Scientist: The target is the sporulation initiation factor Spo0A C-terminal domain-containing protein from Eubacteriales.

Target sequence: MMDKLKVIRAFEKIAKKEGISVDEVRCEIQKAIDDAMQSDDPAVQAYWKKIKYKGEKPTPEEVVLYIAKQVKAY

Starting minibinder: MSKEEVIAEKNKVIEEIKKGKYPRGFLLYLTAYPYIYGYEYVAKKRGEDTEEIKRALEELKEEVLKHTKKSTLRRIKLLIKVLDEVMEQ

Predicted starting complex, target first:
């Protein structure tokens, strides 16, 4: 729960610094995720399978949260 | 895990990033990021110097950006900025 708040605040802070909306930051990051997921590289495909997500593909928030949780696991 | 092991892993990942095409280098960065940042987090709690580990993170960031295709560069930078912000909170 606290980690989700940190993620939300981070998106808001970066959007403010960049002078764009939070939705625009999310959309740009989603485009990077979508592009990377289309790769034929087996290592790339294996990475995306590790990320827990509810829909058909991980959201920017889910990707960021996944990575943040990995930091605490060490 | 020792600082030497973390630096060795960082060097190994950098060499793999240099060999890979987008998006492999990007994903190698995302895989290595929490490993190295996790070590820095623990080292800070122990009162150990973290300057070398901070430099390792910067080197990884620089290398992945060199191997990111131009059309997605801004998008990758936005993601990296969000990740760094989460870690600083």
């Amino acid at each position: 729960m606290m980690d989700k708040l940190k993620v939300i605040r981070a998106f808001e802070k970066i959007a403010k610094k960049e002078g764009i909306s939070v939705d625009e930051v999310r959309c740009e990051i989603q485009k990077a995720i979508d592009d990377a997921m289309q790769s034929d590289d087996p290592a790339v495909q294996a990475y995306w399978k590790k990320i827990k997500y509810k829909g058909e593909k991980p959201t920017p928030e889910e990707v960021v949260l996944y990575i943040a949780k990995q930091v605490k696991a060490y | 895990m020792s600082k030497e092991e973390v630096i060795a892993e960082k060097n190994k990942v950098i060499e793999e990033i240099k060999k890979g095409k987008y998006p492999r280098g990007f994903l190698l960065y995302l895989t290595a990021y929490p490993y190295i940042y996790g070590y820095e987090y623990v080292a800070k709690k122990r009162g150990e110097d973290t300057e070398e580990i901070k430099r390792a993170l910067e080197e990884l960031k620089e290398e992945v950006l060199k191997h990111t295709k131009k059309s997605t560069l801004r998008r990758i930078k936005l993601l990296i900025k969000v990740l760094d912000e989460v870690m600083e909170q």

Colleague: All structures and binding outcomes here are computed, not measured.

Scientist: Is binding enhanced by the variant with binder edits Y37M and R75K?

Colleague: Yes, predicted binding is enhanced, and this becomes the template, the design that later edits build on. M37 keeps the tyrosine's contact with target V71. K75 keeps the salt bridge to target E28, adds A32, and still touches K31 without arginine's close approach of like charges. Less repulsion may help, but neither edit is tested alone.

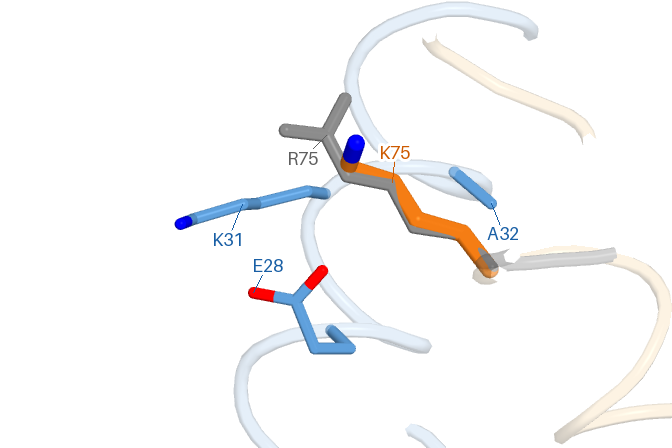
R75K near target E28, K31 and A32, with the old side chain gray, the new one orange and target residues blue. Each close-up shows one of several predicted models, with close polar atoms joined by dashes; the text follows the consensus of the predictions, so the two can differ.

Scientist: Should L27A be considered a downgrade from the template?

Colleague: No, it is predicted to be a lateral move, so the template stays. Alanine retains target V44 and Y47 but loses W48. Binder F26 and L30 pick up W48, which may compensate.

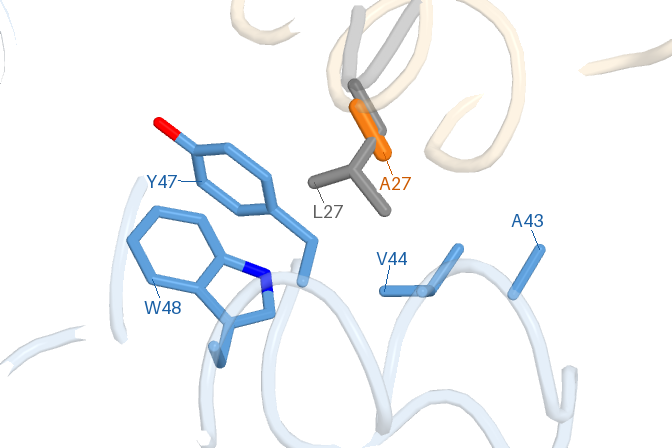
L27A near target V44, Y47 and W48.

Scientist: Explain what R24Y with L79Q does to binding.

Colleague: The pair greatly impairs predicted binding. Tyrosine gives up the salt bridge to target D41, and glutamine only grazes target I29, where leucine rests snugly. Losing either the charge pair or the hydrophobic contact could be responsible.

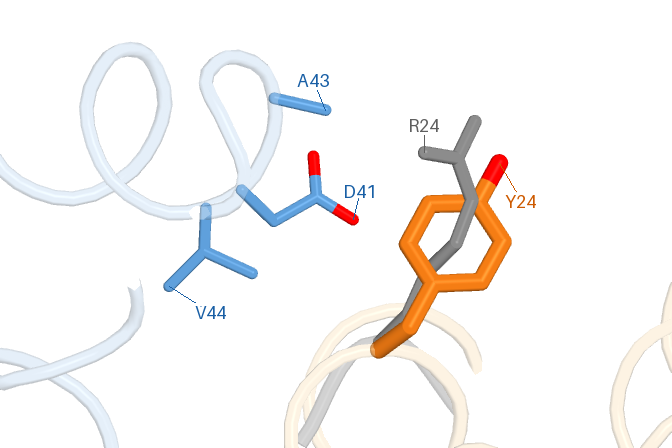
R24Y near target D41, A43 and V44.

Scientist: How would binding shift if the binder took on K75T?

Colleague: It is expected to weaken. A hydrogen bond replaces the salt bridge to target E28, contact with target K31 goes, and binder L78 loses target I29. A short, neutral side chain seems a poor substitute beside this glutamate.

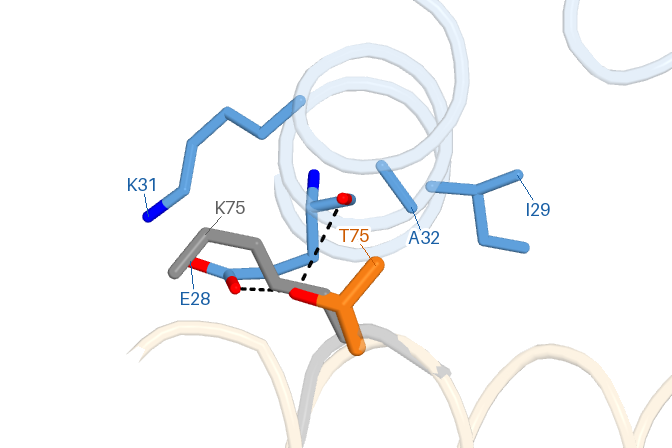
K75T near target E28, I29, K31 and A32.

Scientist: Is the effect of L83I with V86I on affinity positive, negative or null?

Colleague: Negative, by prediction. Position 83 keeps target I67 but loses V64, while 86 adds target A10 and V64 to K6 and V7. Binder Y33 also loses target I67. Branching near the backbone may fit poorly at 83, though the edits cannot be separated.

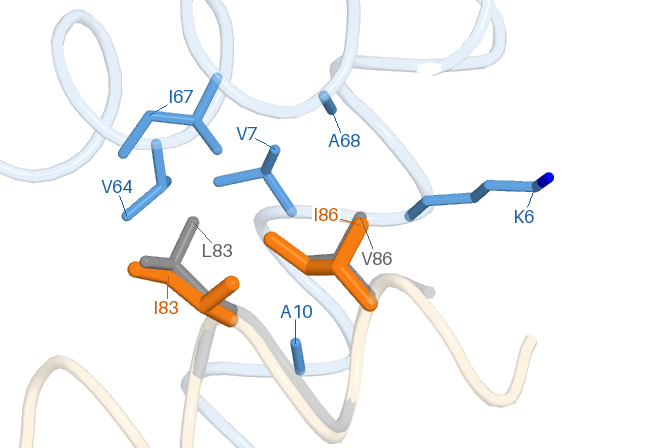
L83I and V86I near target K6, V7, A10, V64 and I67.

Scientist: Do V86D and Q89E enhance binding?

Colleague: No, predicted binding is greatly diminished. In the template, V86 lies against target K6 and V7, and Q89 against K6. The variant cannot be placed reliably, so its contacts offer no explanation. Putting a charge beside the target's nonpolar V7 is one possible cost.

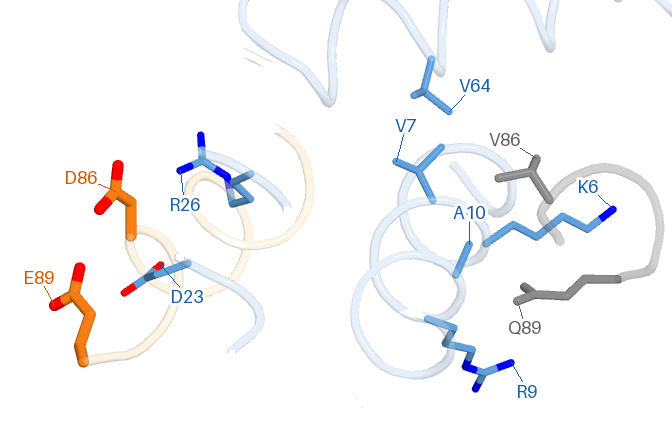
V86D and Q89E, laid onto the template's pose, near target K6, V7 and A10.

Scientist: Is the F26M, L78K variant a downgrade?

Colleague: Yes, a large predicted downgrade. M26 adds target A32 to A36, and K78 keeps target E18, E28 and I29 while forming a salt bridge to E28. However, binder P23 loses target A36 and S39, and binder R24 loses its bridge to D41. Those losses, or a charge beside hydrophobic I29, may outweigh the gains.

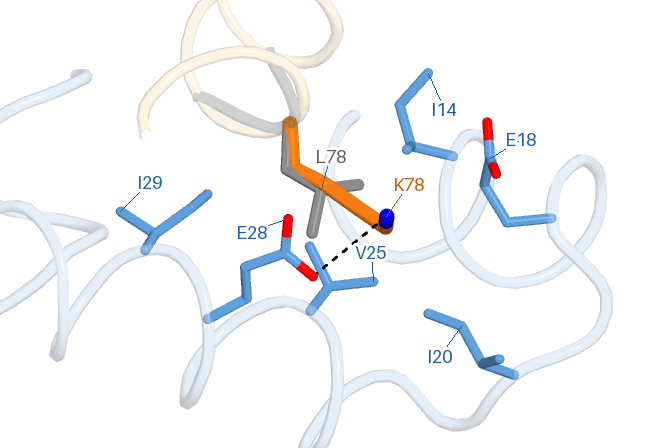
L78K near target E18, E28 and I29.

Scientist: Explain what G38A does.

Colleague: It enhances modelled binding and joins the template. Glycine scarcely reaches target V71, whereas alanine settles against V71 and Y74. Binder M1 also gains target Y74. The methyl group probably fills a small gap, and alanine generally suits a helix better than glycine.

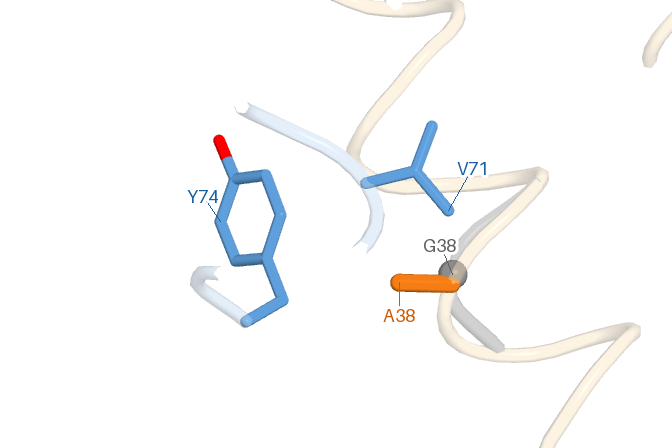
G38A near target V71 and Y74.

Scientist: How would binding shift with Y22N?

Colleague: It is predicted to weaken sharply. This loop tyrosine hydrogen-bonds to the backbone of target A32, while asparagine finds no lasting contact. Binder P23 also loses target V44, and binder V86 loses target K6. Asparagine may be too small to span the gap.

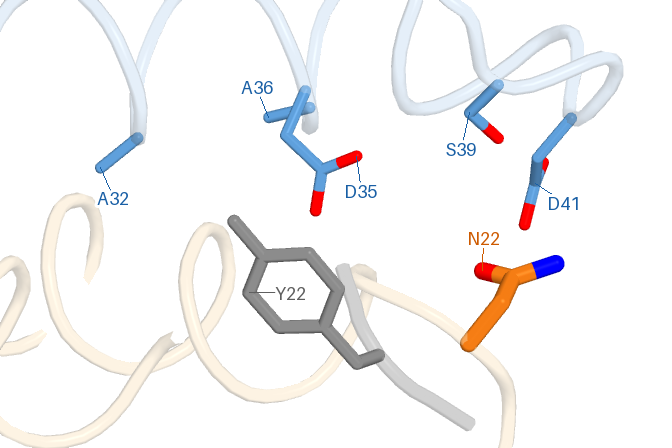
Y22N near target A32, D35 and A36.

Scientist: Is the effect of L30F with K75N positive, negative or null?

Colleague: Strongly negative for predicted affinity. F30 keeps target I67 but loses Y47. N75 hydrogen-bonds to target E28 in place of the salt bridge, much as threonine does. Both a poorly fitting ring and the missing charge could contribute.

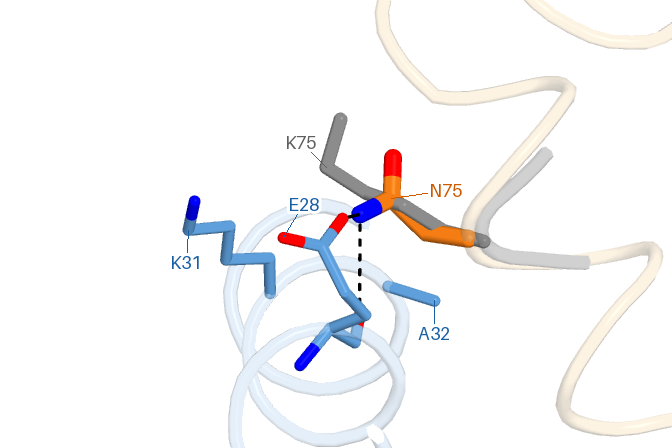
K75N near target E28, K31 and A32.

Scientist: Is binding enhanced by M37F with L78M?

Colleague: No, computed binding is much diminished. F37 still meets target V71, and M78 adds target V25 to leucine's partners. Binder K75, though, loses its salt bridge to target E28. That may matter, but with contacts also gained elsewhere, the size of the drop is hard to explain.

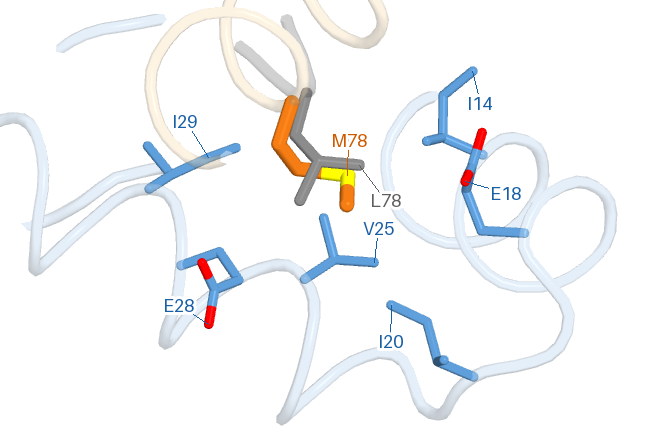
L78M near target E18, V25, E28 and I29.

Scientist: Should Q89W count as a downgrade?

Colleague: Yes, a predicted downgrade. The binder's terminal glutamine touches target K6, whereas tryptophan has no stable partner. Binder V86 also loses K6, and M1 loses target Y74. The bulky ring apparently finds nowhere to settle.

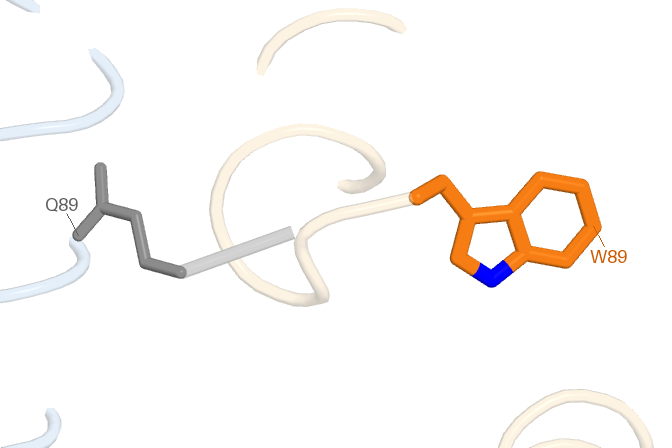
Q89W, with the old binder laid onto the new pose.

Scientist: What do L27F and R74N do to binding?

Colleague: They leave predicted binding about unchanged, and the template stays. F27 adds target A36 to V44, Y47 and W48, while N74 gives up only a glancing contact with target E28. Taken with L27A, this suggests position 27 tolerates nonpolar side chains of quite different sizes.

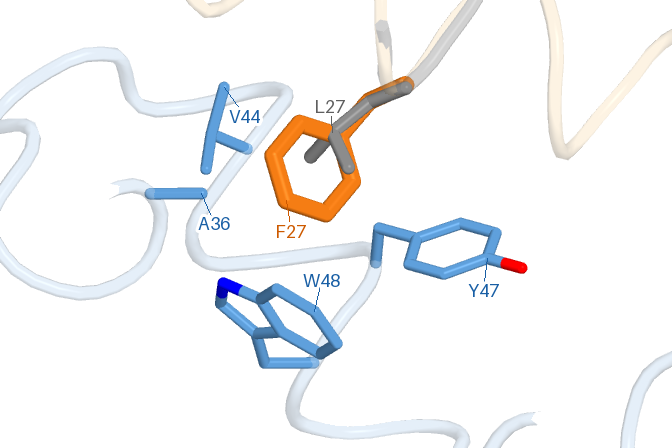
L27F near target A36, V44, Y47 and W48.

Scientist: How would binding shift if the binder took on P23F and P34N?

Colleague: It is expected to weaken greatly. F23 keeps target A36 but trades S39 and V44 for D35. P34 nestles against target I67, Q70, V71 and Y74, a patch that asparagine only skims. Binder K69 and K75 also lose their salt bridges. The compact prolines may let the surfaces sit close, though neither is tested alone.

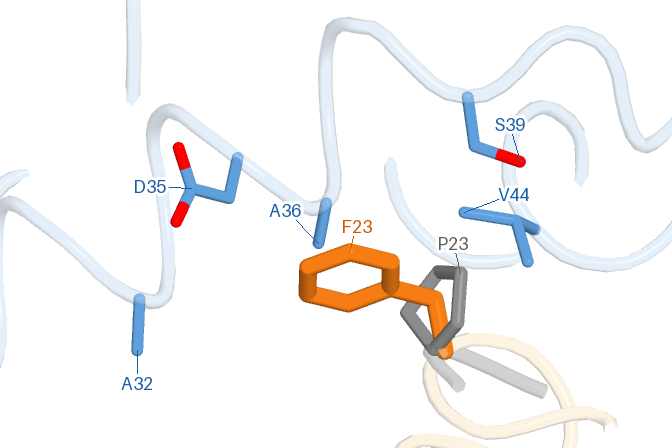
P23F near target D35, A36, S39 and V44.

Scientist: Is the effect of R74F with L79S positive, negative or null?

Colleague: Negative, in the prediction. F74 gains real contact with target I20 and E28, but serine loosens leucine's hold on target I29. Binder L27, L30 and P34 also shed contacts. As with L79Q, a polar residue may suit this spot poorly, but both come with another edit.

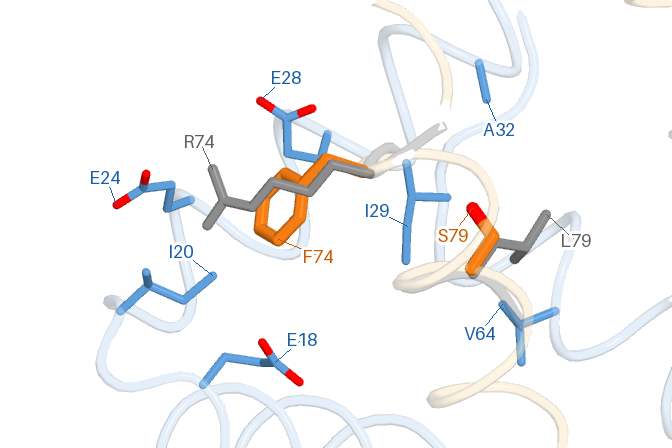
R74F and L79S near target I20, E28, I29 and A32.

Scientist: Does the L30I, Q89Y variant enhance binding?

Colleague: No, predicted binding falls steeply. I30 retains target Y47 and I67. Y89 loses target K6, as tryptophan does, and binder V86 swaps its packing against K6 for a backbone hydrogen bond. An aromatic terminus again looks unhelpful, but the contacts don't reveal isoleucine's share.

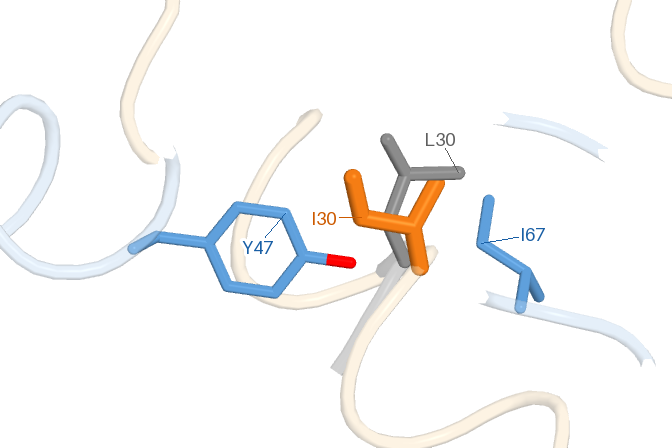
L30I near target Y47 and I67.

Scientist: Is L30Y with L78M a downgrade from the template?

Colleague: Yes, a large one by prediction. Y30 keeps target Y47 and I67, and M78 again adds target V25. Yet binder P23 loses target A36 and V44, and L27 loses target W48. The larger ring may displace its helix, although L78M appears in another poor variant and could also be responsible.

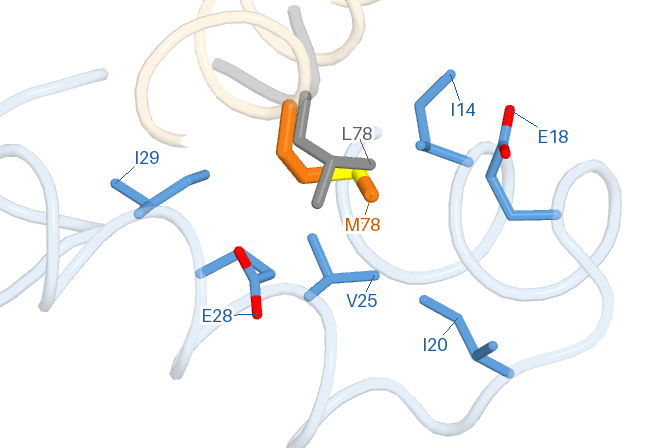
L78M near target I14, E18, V25, E28 and I29.

Scientist: Explain what Y22F with M87E does.

Colleague: The pair enhances predicted binding, and both edits enter the template. F22 exchanges the hydrogen bond to target A32 for packing against D35 and A36. E87 keeps target V71 but loses A68. Given Y22N, the ring at 22 seems to matter more than the hydroxyl, but either edit could supply the gain.

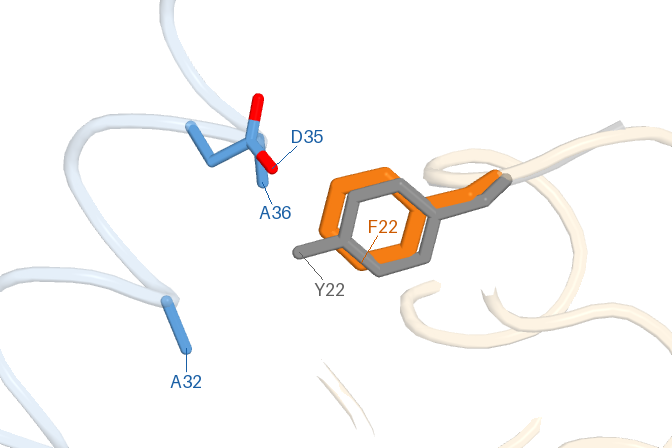
Y22F near target A32, D35 and A36.

Scientist: How would binding shift with L30G and E88N?

Colleague: It is predicted to weaken greatly. Glycine hardly reaches target Y47 and I67, both of which leucine covers, and it may loosen the helix. Position 88 has no persistent target contact before or after, so L30G is the likelier cause, though it is not isolated.

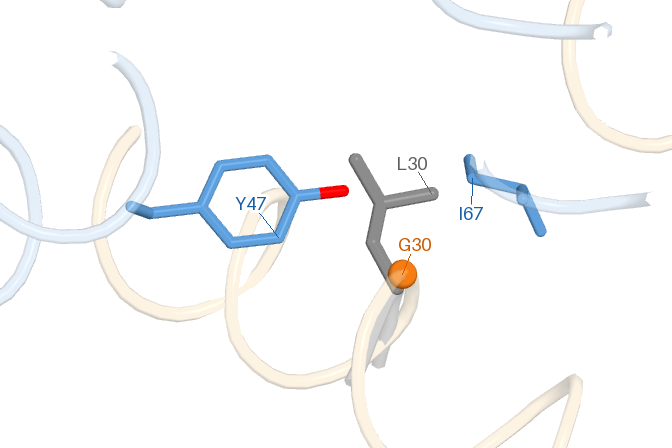
L30G near target Y47 and I67.

Scientist: Which design is best overall?

Colleague: The one carrying Y22F, Y37M, G38A, R75K and M87E. It is predicted to bind far better than the start, with a confidently modelled interface.

Its sequence: MSKEEVIAEKNKVIEEIKKGKFPRGFLLYLTAYPYIMAYEYVAKKRGEDTEEIKRALEELKEEVLKHTKKSTLRKIKLLIKVLDEVEEQ

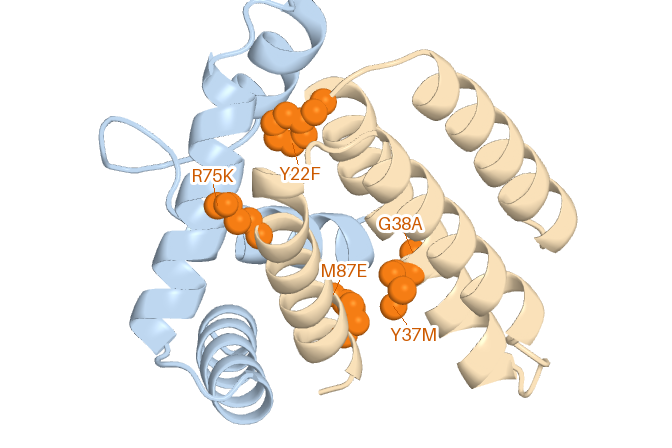
The final complex, with the target pale blue, the binder pale orange and side chains that differ from the start as orange spheres.

Scientist: What does this target want from a binder?

Colleague: The predictions favor closely fitted nonpolar side chains on two helices. On one, binder P23, L27, L30, P34, M37 and A38 cover the target around V44, Y47, I67 and V71. Alanine beats glycine at 38, and position 27 is tolerant, whereas every variant replacing L30 fares far worse, always alongside another edit. On the other helix, L78, L79, V82, L83 and V86 cover target I29, I14, V64 and V7.

Around this core, the predictions favor an aromatic ring at binder 22 and complementary charges, with binder R24, K69, K81 and E85 facing target D41, D35, E18 and K13, respectively. Lysine is favored at 75 beside target E28, although that salt bridge is absent from the final model.

They argue against a short polar residue at binder 22 or 75 and a bulky aromatic at 89. Less certainly, since the evidence comes from paired edits, they disfavor polar residues at 79, acids at 86 and 89, and replacing L78 or the two prolines. An added contact alone is no guarantee of better predicted binding, so check what the rest of the interface gives up.